Refining a nanobody against a bacterial nucleotidyltransferase

The target was a bacterial nucleotidyltransferase, with this sequence: MLTLRQILDRIQAHKASLRKKYNIRSIAVFGSYVRQEQSSKSDIDVLVEFERPPGLDFVDLADELEVIVGAPVDLVSRGALSQRGYESIAPDLRYV

The starting nanobody, numbered straight along its chain, was: QVQLVESGGGPVEAGGSLRLSCAASGRRVKYLDIAWFRQAPGKEREFLSVLSLRLNITSIADSVKGRFTMSRDPAKITVYLQMNGLKPEDTAVYYCAAGYDVDYDSLGDPSQYSDWGQGTQVTVSS

Folding the sequences together gives this model.
């Protein structure tokens, strides 16, 4: 089972490429992996902020992140969250 | 890329109800935001509602709040627009639309929705 450290390290190794290719302002991990509550069924929750609306880049990024980390990823963009939704996950965010 | 198929439109008397369906298929459909718009003759498309399949949250335009509700089938990638208390001014072509990362601060911007259905006609008689 992957650890939070392994997930962060894998994403960090590709961060410059991902930022350039997908126009990413920031990327963070959150959810059960950060709280160490993950199970074998847990997706890795990733928050991304794009510099501009991503269109299909959103799903291309989701696919690429799954390849990078080697596990299912649940991608959320900052633009899709209300302020209240963001506040609910903010304590768990671990930026890469 | 997704395909969207609307159904459920047709004639209805004022005060009546209809339920529209939008079936989605294609790439990574779980990430879709699926919206309903309508367009009356000679008017611009009007945003009505959106549902985030991934977050399972909805937003309804003020103009139809209380009369229209949006829901989904948890077993299928299908969303519904329940329309109650229909009025002649609700007569329009109703479209479903999908985008992968819709900005909830500009829900009515059609350019955010990469895929659109063919539309289904709703005609409300007095």
């Amino acid at each position: 089972m992957l650890t939070l450290r392994q997930i962060l390290d894998r994403i960090q190794a590709h961060k410059a490429s991902l930022r350039k290719k997908y126009n990413i302002r920031s990327i963070a991990v959150f959810g059960s992996y950060v709280r160490q509550e993950q199970s074998s069924k847990s997706d890795i929750d990733v928050l991304v902020e794009f510099e501009r609306p991503p269109g299909l880049d959103f799903v291309d990024l989701a696919d690429e992140l799954e390849v990078i980390v080697g596990a299912p990823v649940d991608l959320v963009s900052r633009g899709a969250l209300s302020q209240r939704g963001y506040e609910s996950i903010a304590p768990d965010l671990r930026y890469v | 890329q997704v395909q969207l198929v609307e159904s459920g439109g047709g004639p209805v008397e004022a005060g009546g109800s209809l339920r529209l369906s939008c079936a989605a298929s294609g790439r990574r459909v779980k990430y879709l935001d699926i919206a309903w718009f309508r367009q009356a003759p000679g008017k611009e498309r009007e945003f009505l509602s959106v549902l985030s399949l991934r977050l399972n949250i909805t937003s309804i335009a003020d103009s139809v709040k209380g009369r229209f509700t949006m829901s989904r089938d948890p077993a299928k990638i299908t969303v519904y627009l329940q329309m109650n208390g229909l009025k002649p001014e609700d007569t329009a072509v109703y479209y479903c639309a999908a985008g992968y990362d819709v900005d909830y601060d500009s829900l009515g911007d059609p350019s955010q929705y990469s895929d659109w259905g063919q539309g289904t006609q709703v005609t409300v008689s007095s």

Every structure and outcome here reflects how a computer model saw the interface, and none was measured in a laboratory.

In the first round, the binder's Asp101, in CDR3, was changed to Tyr. The starting design had no reliable placement on the target, so the aspartate had no known partners. Modelled with the target, the variant seemed a weaker binder than the start, which remained the current lead. Trading a small acid for an aromatic ring left the placement unresolved, with no contacts to explain the result.

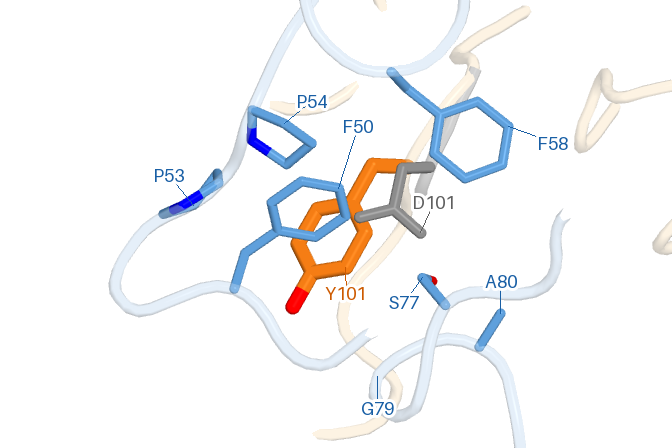
Asp101 to Tyr near the target's Phe58 and Ser77, with the old side chain gray, the new one orange and target residues blue. Each close-up shows one of several predicted models, with close polar atoms joined by dashes; the text goes by what most predictions agree on, which may be fewer bonds.

The second round made two changes in the binder's CDR1, Lys30 to Gln and Tyr31 to Arg. Neither original residue had a dependable contact. The binder bearing both was predicted to stick less well than the current lead. It too lacked a settled position, and the effect of removing one positive charge could not be separated from that of adding another next door.

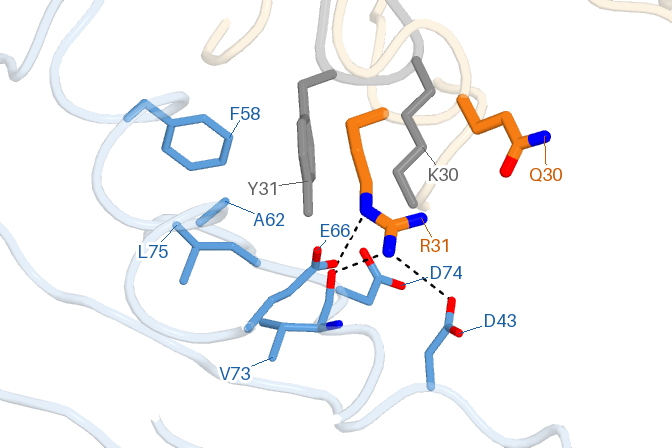
Lys30 to Gln and Tyr31 to Arg, shown with the target's Asp43, Phe58, Glu66 and Asp74.

The third round changed the binder's Tyr31, whose partners were still unknown, to Val. This decreased the predicted affinity. Valine offers a short, branched hydrocarbon in place of a ring and a hydroxyl, but with no trustworthy complex, the loss could not be traced to either feature.

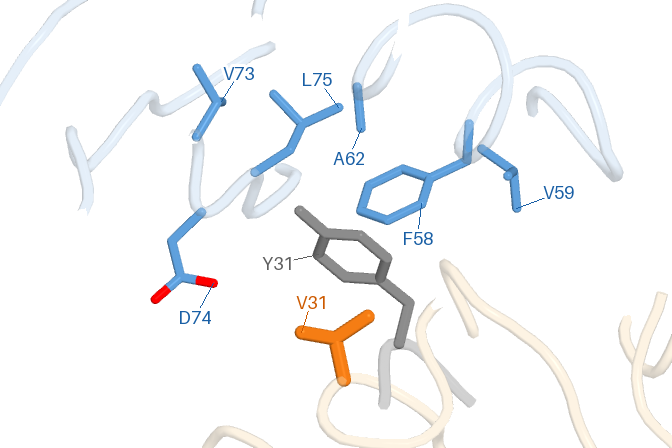
Tyr31 to Val, beside the target's Phe58, Ala62 and Leu75.

The fourth round paired Arg28 to His with Lys30 to Arg, at CDR1 positions with no established contacts. In the prediction, this binder underperformed the current lead. Histidine is shorter than arginine and mostly uncharged, while Lys30 to Arg preserves the charge. The binding mode stayed uncertain, and neither change could be singled out.

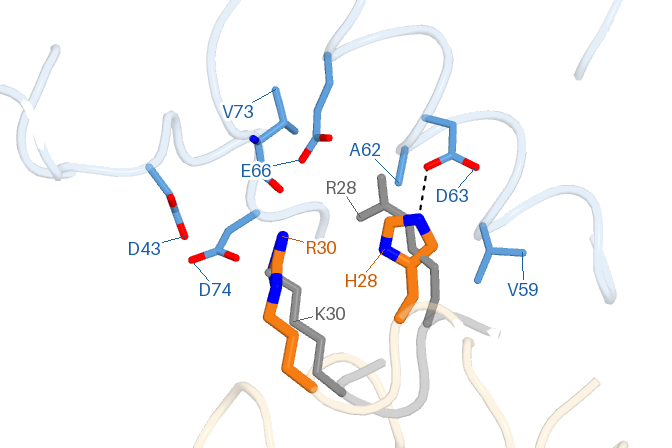
Arg28 to His and Lys30 to Arg, with the target's Asp63, Glu66 and Asp74.

The fifth round returned to the binder's Tyr31, still without assigned partners, and changed it to His. Against the current lead, the model made this probably the weaker binder. Histidine kept a ring capable of hydrogen bonding, though a smaller one, and again no clear interface emerged.

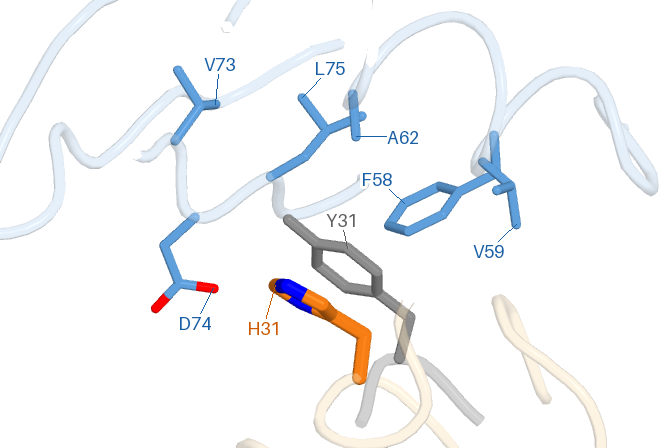
Tyr31 to His, among the target's Phe58, Val73 and Leu75.

In the sixth round, Tyr100 in the binder's CDR3 was changed to Met. What the tyrosine touched could not yet be said. The modelled variant appeared to be a weaker binder. A flexible hydrophobic chain in place of the flat ring yielded no credible complex, so the reason remained open.

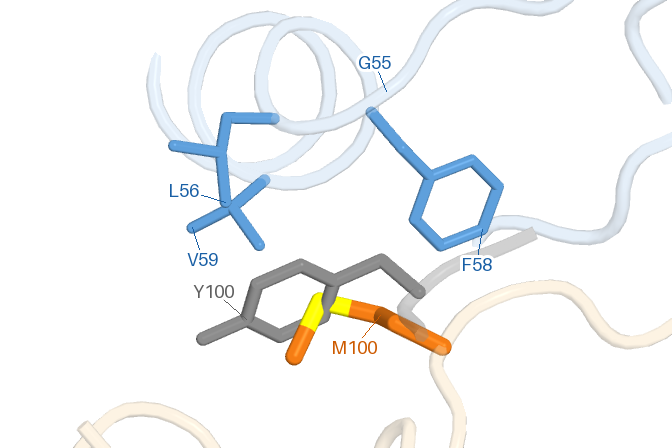
Tyr100 to Met, near the target's Leu56, Phe58 and Val59.

The seventh round combined Arg27 to Asn in CDR1 with Asp101 to Leu in CDR3, neither starting residue having a reliable partner. The resulting binder was expected to hold the target less well than the current lead. It had shed a charge of each sign and was still not placed with confidence, leaving the responsibility undivided.

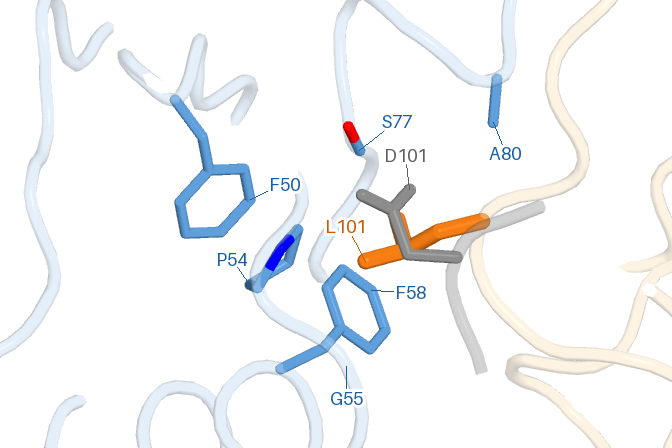
Asp101 to Leu, with the target's Phe50, Phe58 and Ser77.

The eighth round changed the binder's Tyr100, its contacts still undefined, to Ser. The change lowered the computed affinity. There was no dependable interface to inspect, but since both serine and methionine had fallen short, the aromatic ring may have mattered here.

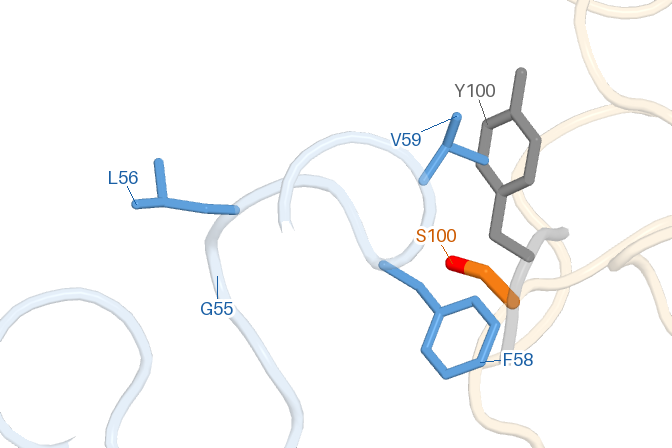
Tyr100 to Ser, shown against the target's Leu56, Phe58 and Val59.

The ninth round moved to the binder's CDR2 and changed Arg54 to His. The arginine had no identifiable partner. In the model, this binder outperformed the current lead by a wide margin and took its place. The nanobody now had a defined position, with His54 lying against Asp74, on a strand of the target, and hydrogen bonding to it. Arginine might seem the natural partner for an aspartate, but the compact histidine perhaps fitted where a long side chain could not.

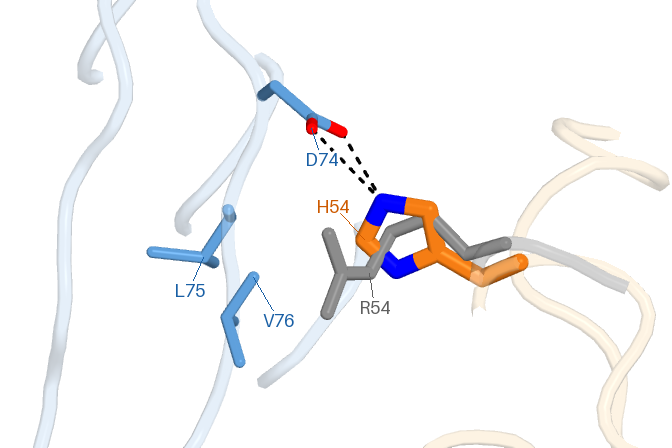
Arg54 to His, beside the target's Asp74, Leu75 and Val76.

The tenth round added Asn56 to Asp in CDR2 and Tyr104 to Arg in CDR3. The binder's Asn56 had no lasting contact, and its Tyr104 only grazed the target's Gly79. Compared with the current lead, this variant was predicted to be the stronger binder, and both changes were carried forward. Asp56 also made no persistent contact, whereas Arg104 rested on the target's Ala80 and formed a backbone-to-backbone hydrogen bond with Gly79. That bond needs no side-chain charge, so it suggested a better-seated loop, although neither change was tested alone.

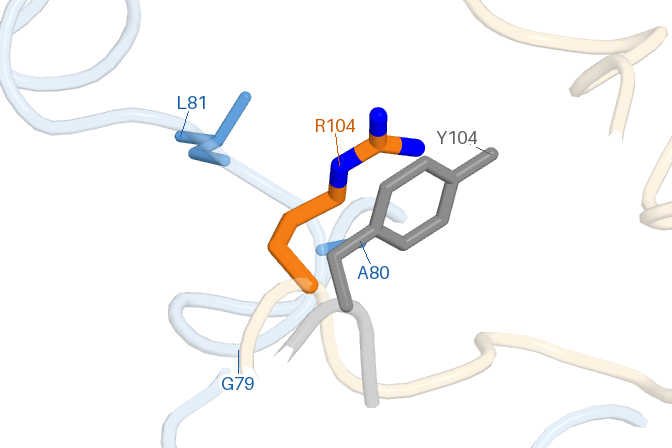
Tyr104 to Arg, with the target's Gly79, Ala80 and Leu81.

In the eleventh round, the binder's Asp103, a CDR3 residue that just brushed the target's Gly79, was changed to Pro. The modelled complex pointed to a stronger binder, and this became the current lead. Pro103 nestled against Pro53 in a target loop. Its nonpolar ring probably suited that neighbor better than a carboxylate did, and by restricting the backbone it may also have steadied CDR3.

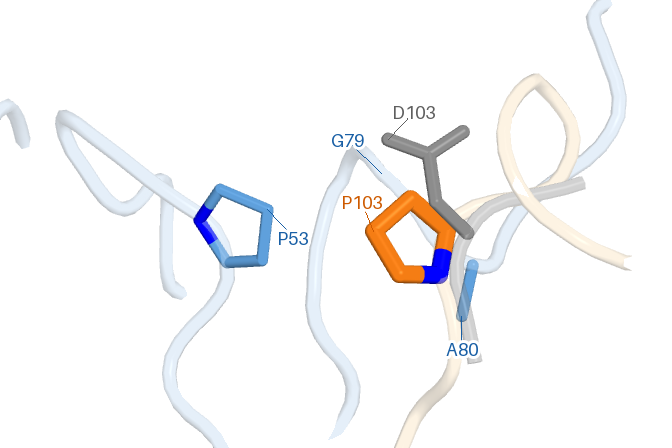
Asp103 to Pro, near the target's Pro53, Gly79 and Ala80.

The twelfth round changed the binder's Arg27 to Trp. The arginine had leaned on Val59 and formed salt bridges with Asp60 and Asp63, all on a target helix. The new binder was predicted to stick far less well than the current lead. Trp27 still touched Val59, but those salt bridges were gone, as was the one between the binder's Arg28 and the target's Glu66. Hydrophobic contact apparently could not replace charge pairing on this acidic surface.

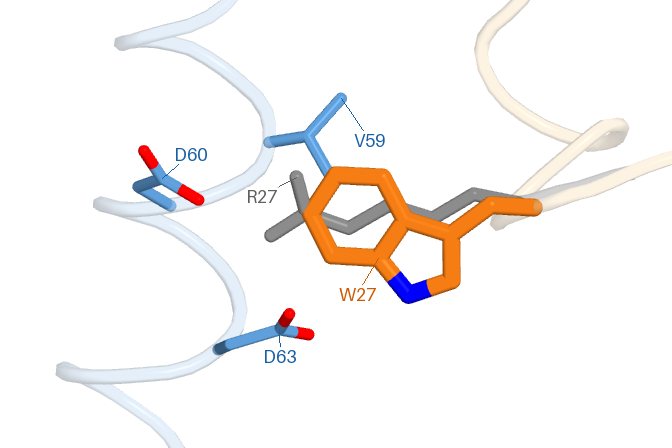
Arg27 to Trp, alongside the target's Val59, Asp60 and Asp63.

The thirteenth round changed the binder's Asp101 to Trp. In the current lead, the aspartate sat against the target's Phe58 and Ser77 and hydrogen bonded to the serine. The change sharply decreased the predicted affinity, and the model could no longer place the nanobody reliably. A bulky indole probably crowded the site while giving up the hydrogen bond acceptor, an interpretation consistent with the earlier result for tyrosine.

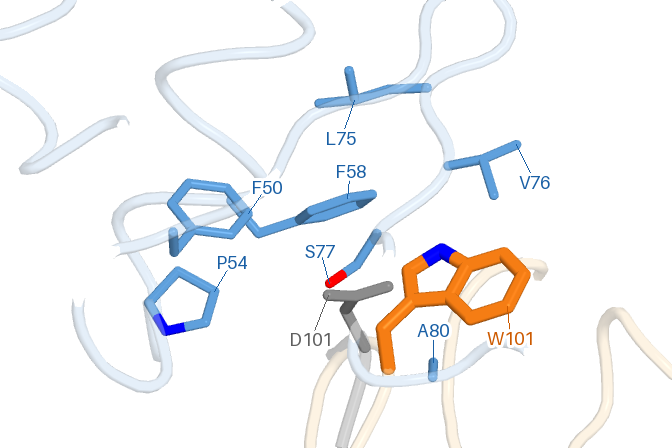
Asp101 to Trp, with the target's Phe58, Leu75 and Ser77.

The fourteenth round changed the binder's Tyr31 to Phe. The tyrosine had nestled among the target's Phe58, Ala62 and Leu75 while hydrogen bonding to the backbone of Val73 and Leu75. This binder greatly underperformed the current lead in the prediction. Phe31 kept the hydrophobic contacts but lost the hydrogen bonds, and new ones from the binder's His54 and Asp101 to the target backbone at Leu75 and Ser77, respectively, did not compensate. Since only a hydroxyl had been removed, its grip on the target's strand was very likely important.

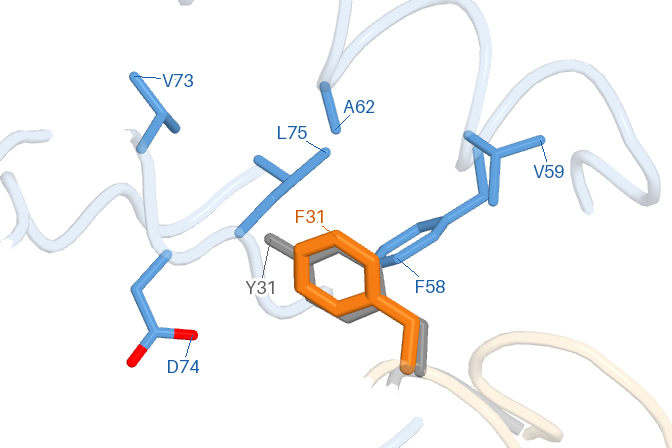
Tyr31 to Phe, surrounded by the target's Phe58, Ala62, Val73 and Leu75.

The fifteenth round combined Arg27 to Glu with Asp101 to Phe. The binder's Arg27 had engaged the target's Val59, Asp60 and Asp63, and its Asp101 had engaged Phe58 and Ser77. Next to the current lead, the variant was computed to be much the weaker binder. It had no reliable placement. Glutamate would be expected to repel the acidic helix, and phenylalanine cannot supply the side-chain hydrogen bond to Ser77, so either or both could have been responsible.

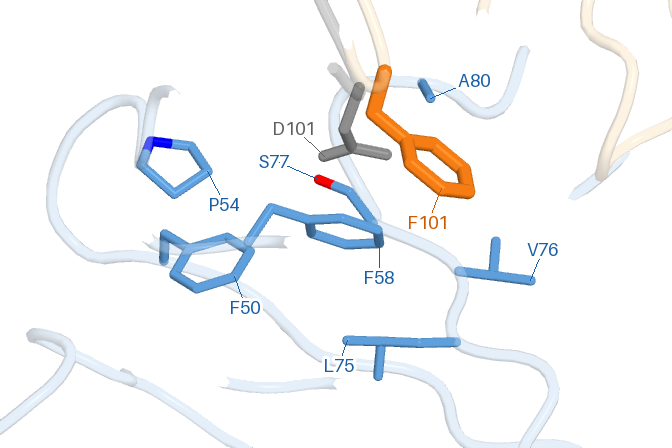
Asp101 to Phe, near the target's Phe58, Ser77 and Ala80.

In the sixteenth round, the binder's Tyr31 was changed to Ser, replacing the residue that joined the target's Phe58, Ala62 and Leu75 to the backbone around Val73. As modelled, this seemed a far weaker binder. Ser31 made no lasting contact, and farther away the binder's Leu55 left the target's Ala80 while Pro103 left Pro53. The binder's Arg28 and Asp101 gained hydrogen bonds to the backbone of Val73 and Ser77, respectively, without making up the loss. A hydroxyl evidently needed the ring to carry it within reach of the strand.

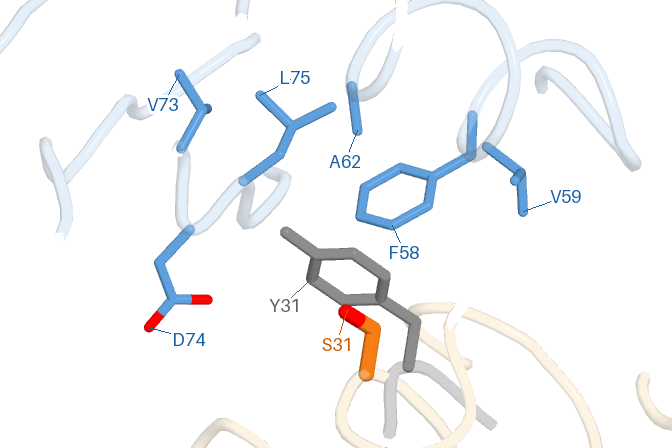
Tyr31 to Ser, with the target's Phe58, Ala62, Val73 and Leu75.

The seventeenth round paired Arg27 to Asn with Tyr31 to His. The binder's arginine had bridged to the target's Asp60 and Asp63, and its tyrosine had lain by Phe58 and bonded to the backbone of Val73 and Leu75. The binder carrying both changes was expected to stick much less well than the current lead, and its position became uncertain. Asparagine lacks the charge and histidine lacks tyrosine's reach, so both anchors may have suffered, in unknown proportions.

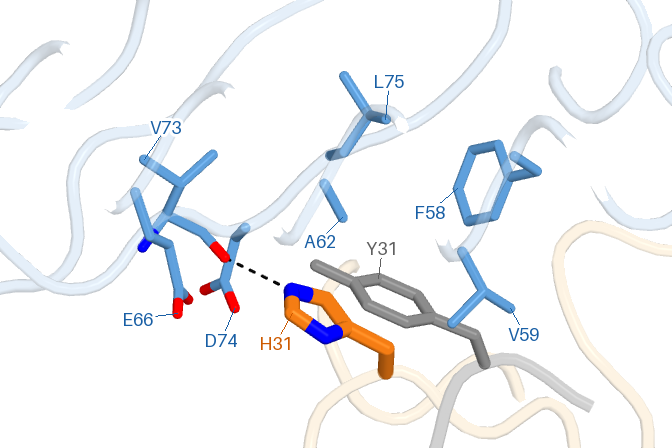
Tyr31 to His, beside the target's Phe58, Ala62 and Leu75.

The eighteenth round changed the binder's Arg27, the partner of the target's Val59, Asp60 and Asp63, to Lys. This reduced the predicted affinity, though less severely than tryptophan had. Lys27 retained the Val59 contact and the Asp63 salt bridge but lost Asp60. Positive charge seemed to do part of the job, with arginine's broad guanidinium group better able to span neighboring carboxylates.

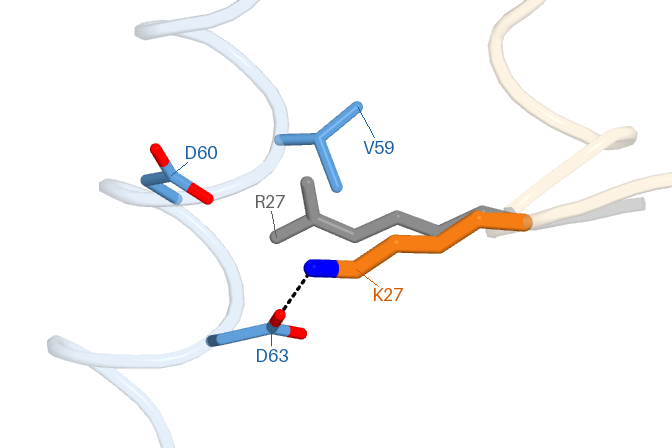
Arg27 to Lys, facing the target's Val59, Asp60 and Asp63.

The best design overall was the one from the eleventh round, carrying Arg54 to His, Asn56 to Asp, Tyr104 to Arg and Asp103 to Pro. It had a confidently modelled interface and was predicted to bind far better than the start.

Its sequence was: QVQLVESGGGPVEAGGSLRLSCAASGRRVKYLDIAWFRQAPGKEREFLSVLSLHLDITSIADSVKGRFTMSRDPAKITVYLQMNGLKPEDTAVYYCAAGYDVPRDSLGDPSQYSDWGQGTQVTVSS

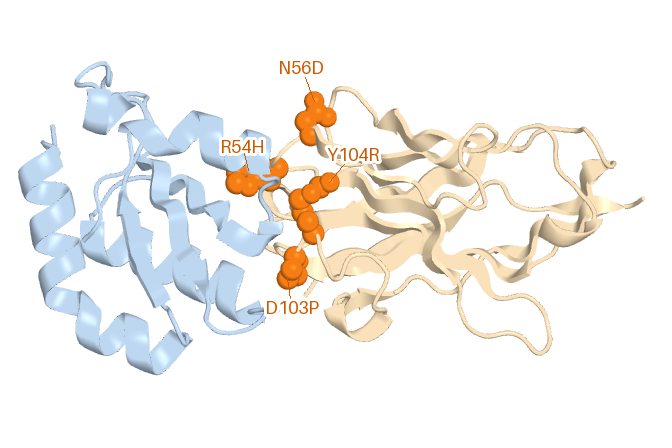
The whole final complex, with the target pale blue, the binder pale orange and side chains that differ from the start as orange spheres.

What, then, did this target want? The predictions favored positive charge against its acidic helix, with the binder's Arg27 meeting Asp60 and Asp63, and Arg28 meeting Asp63 and Glu66. They favored tyrosine at binder position 31, combining a ring for Phe58, Ala62 and Leu75 with a hydroxyl for the strand backbone. The binder's Tyr100 covered the hydrophobic Leu56, Phe58 and Val59, although its alternatives were tried only before a clear interface appeared.

Along the target's strand, the predictions favored compact polar side chains, His54 for Asp74 and Asp101 for Ser77. Around the edge, the binder's Pro103 met Pro53, its Leu55 met Ala80, and its Arg104 lay on Ala80 and Leu81 while bonding through the backbone to Gly79. They argued against returning to arginine at binder position 54, putting large hydrophobic residues at 101, replacing Arg27 even with lysine, or giving up either the ring or the hydroxyl of Tyr31.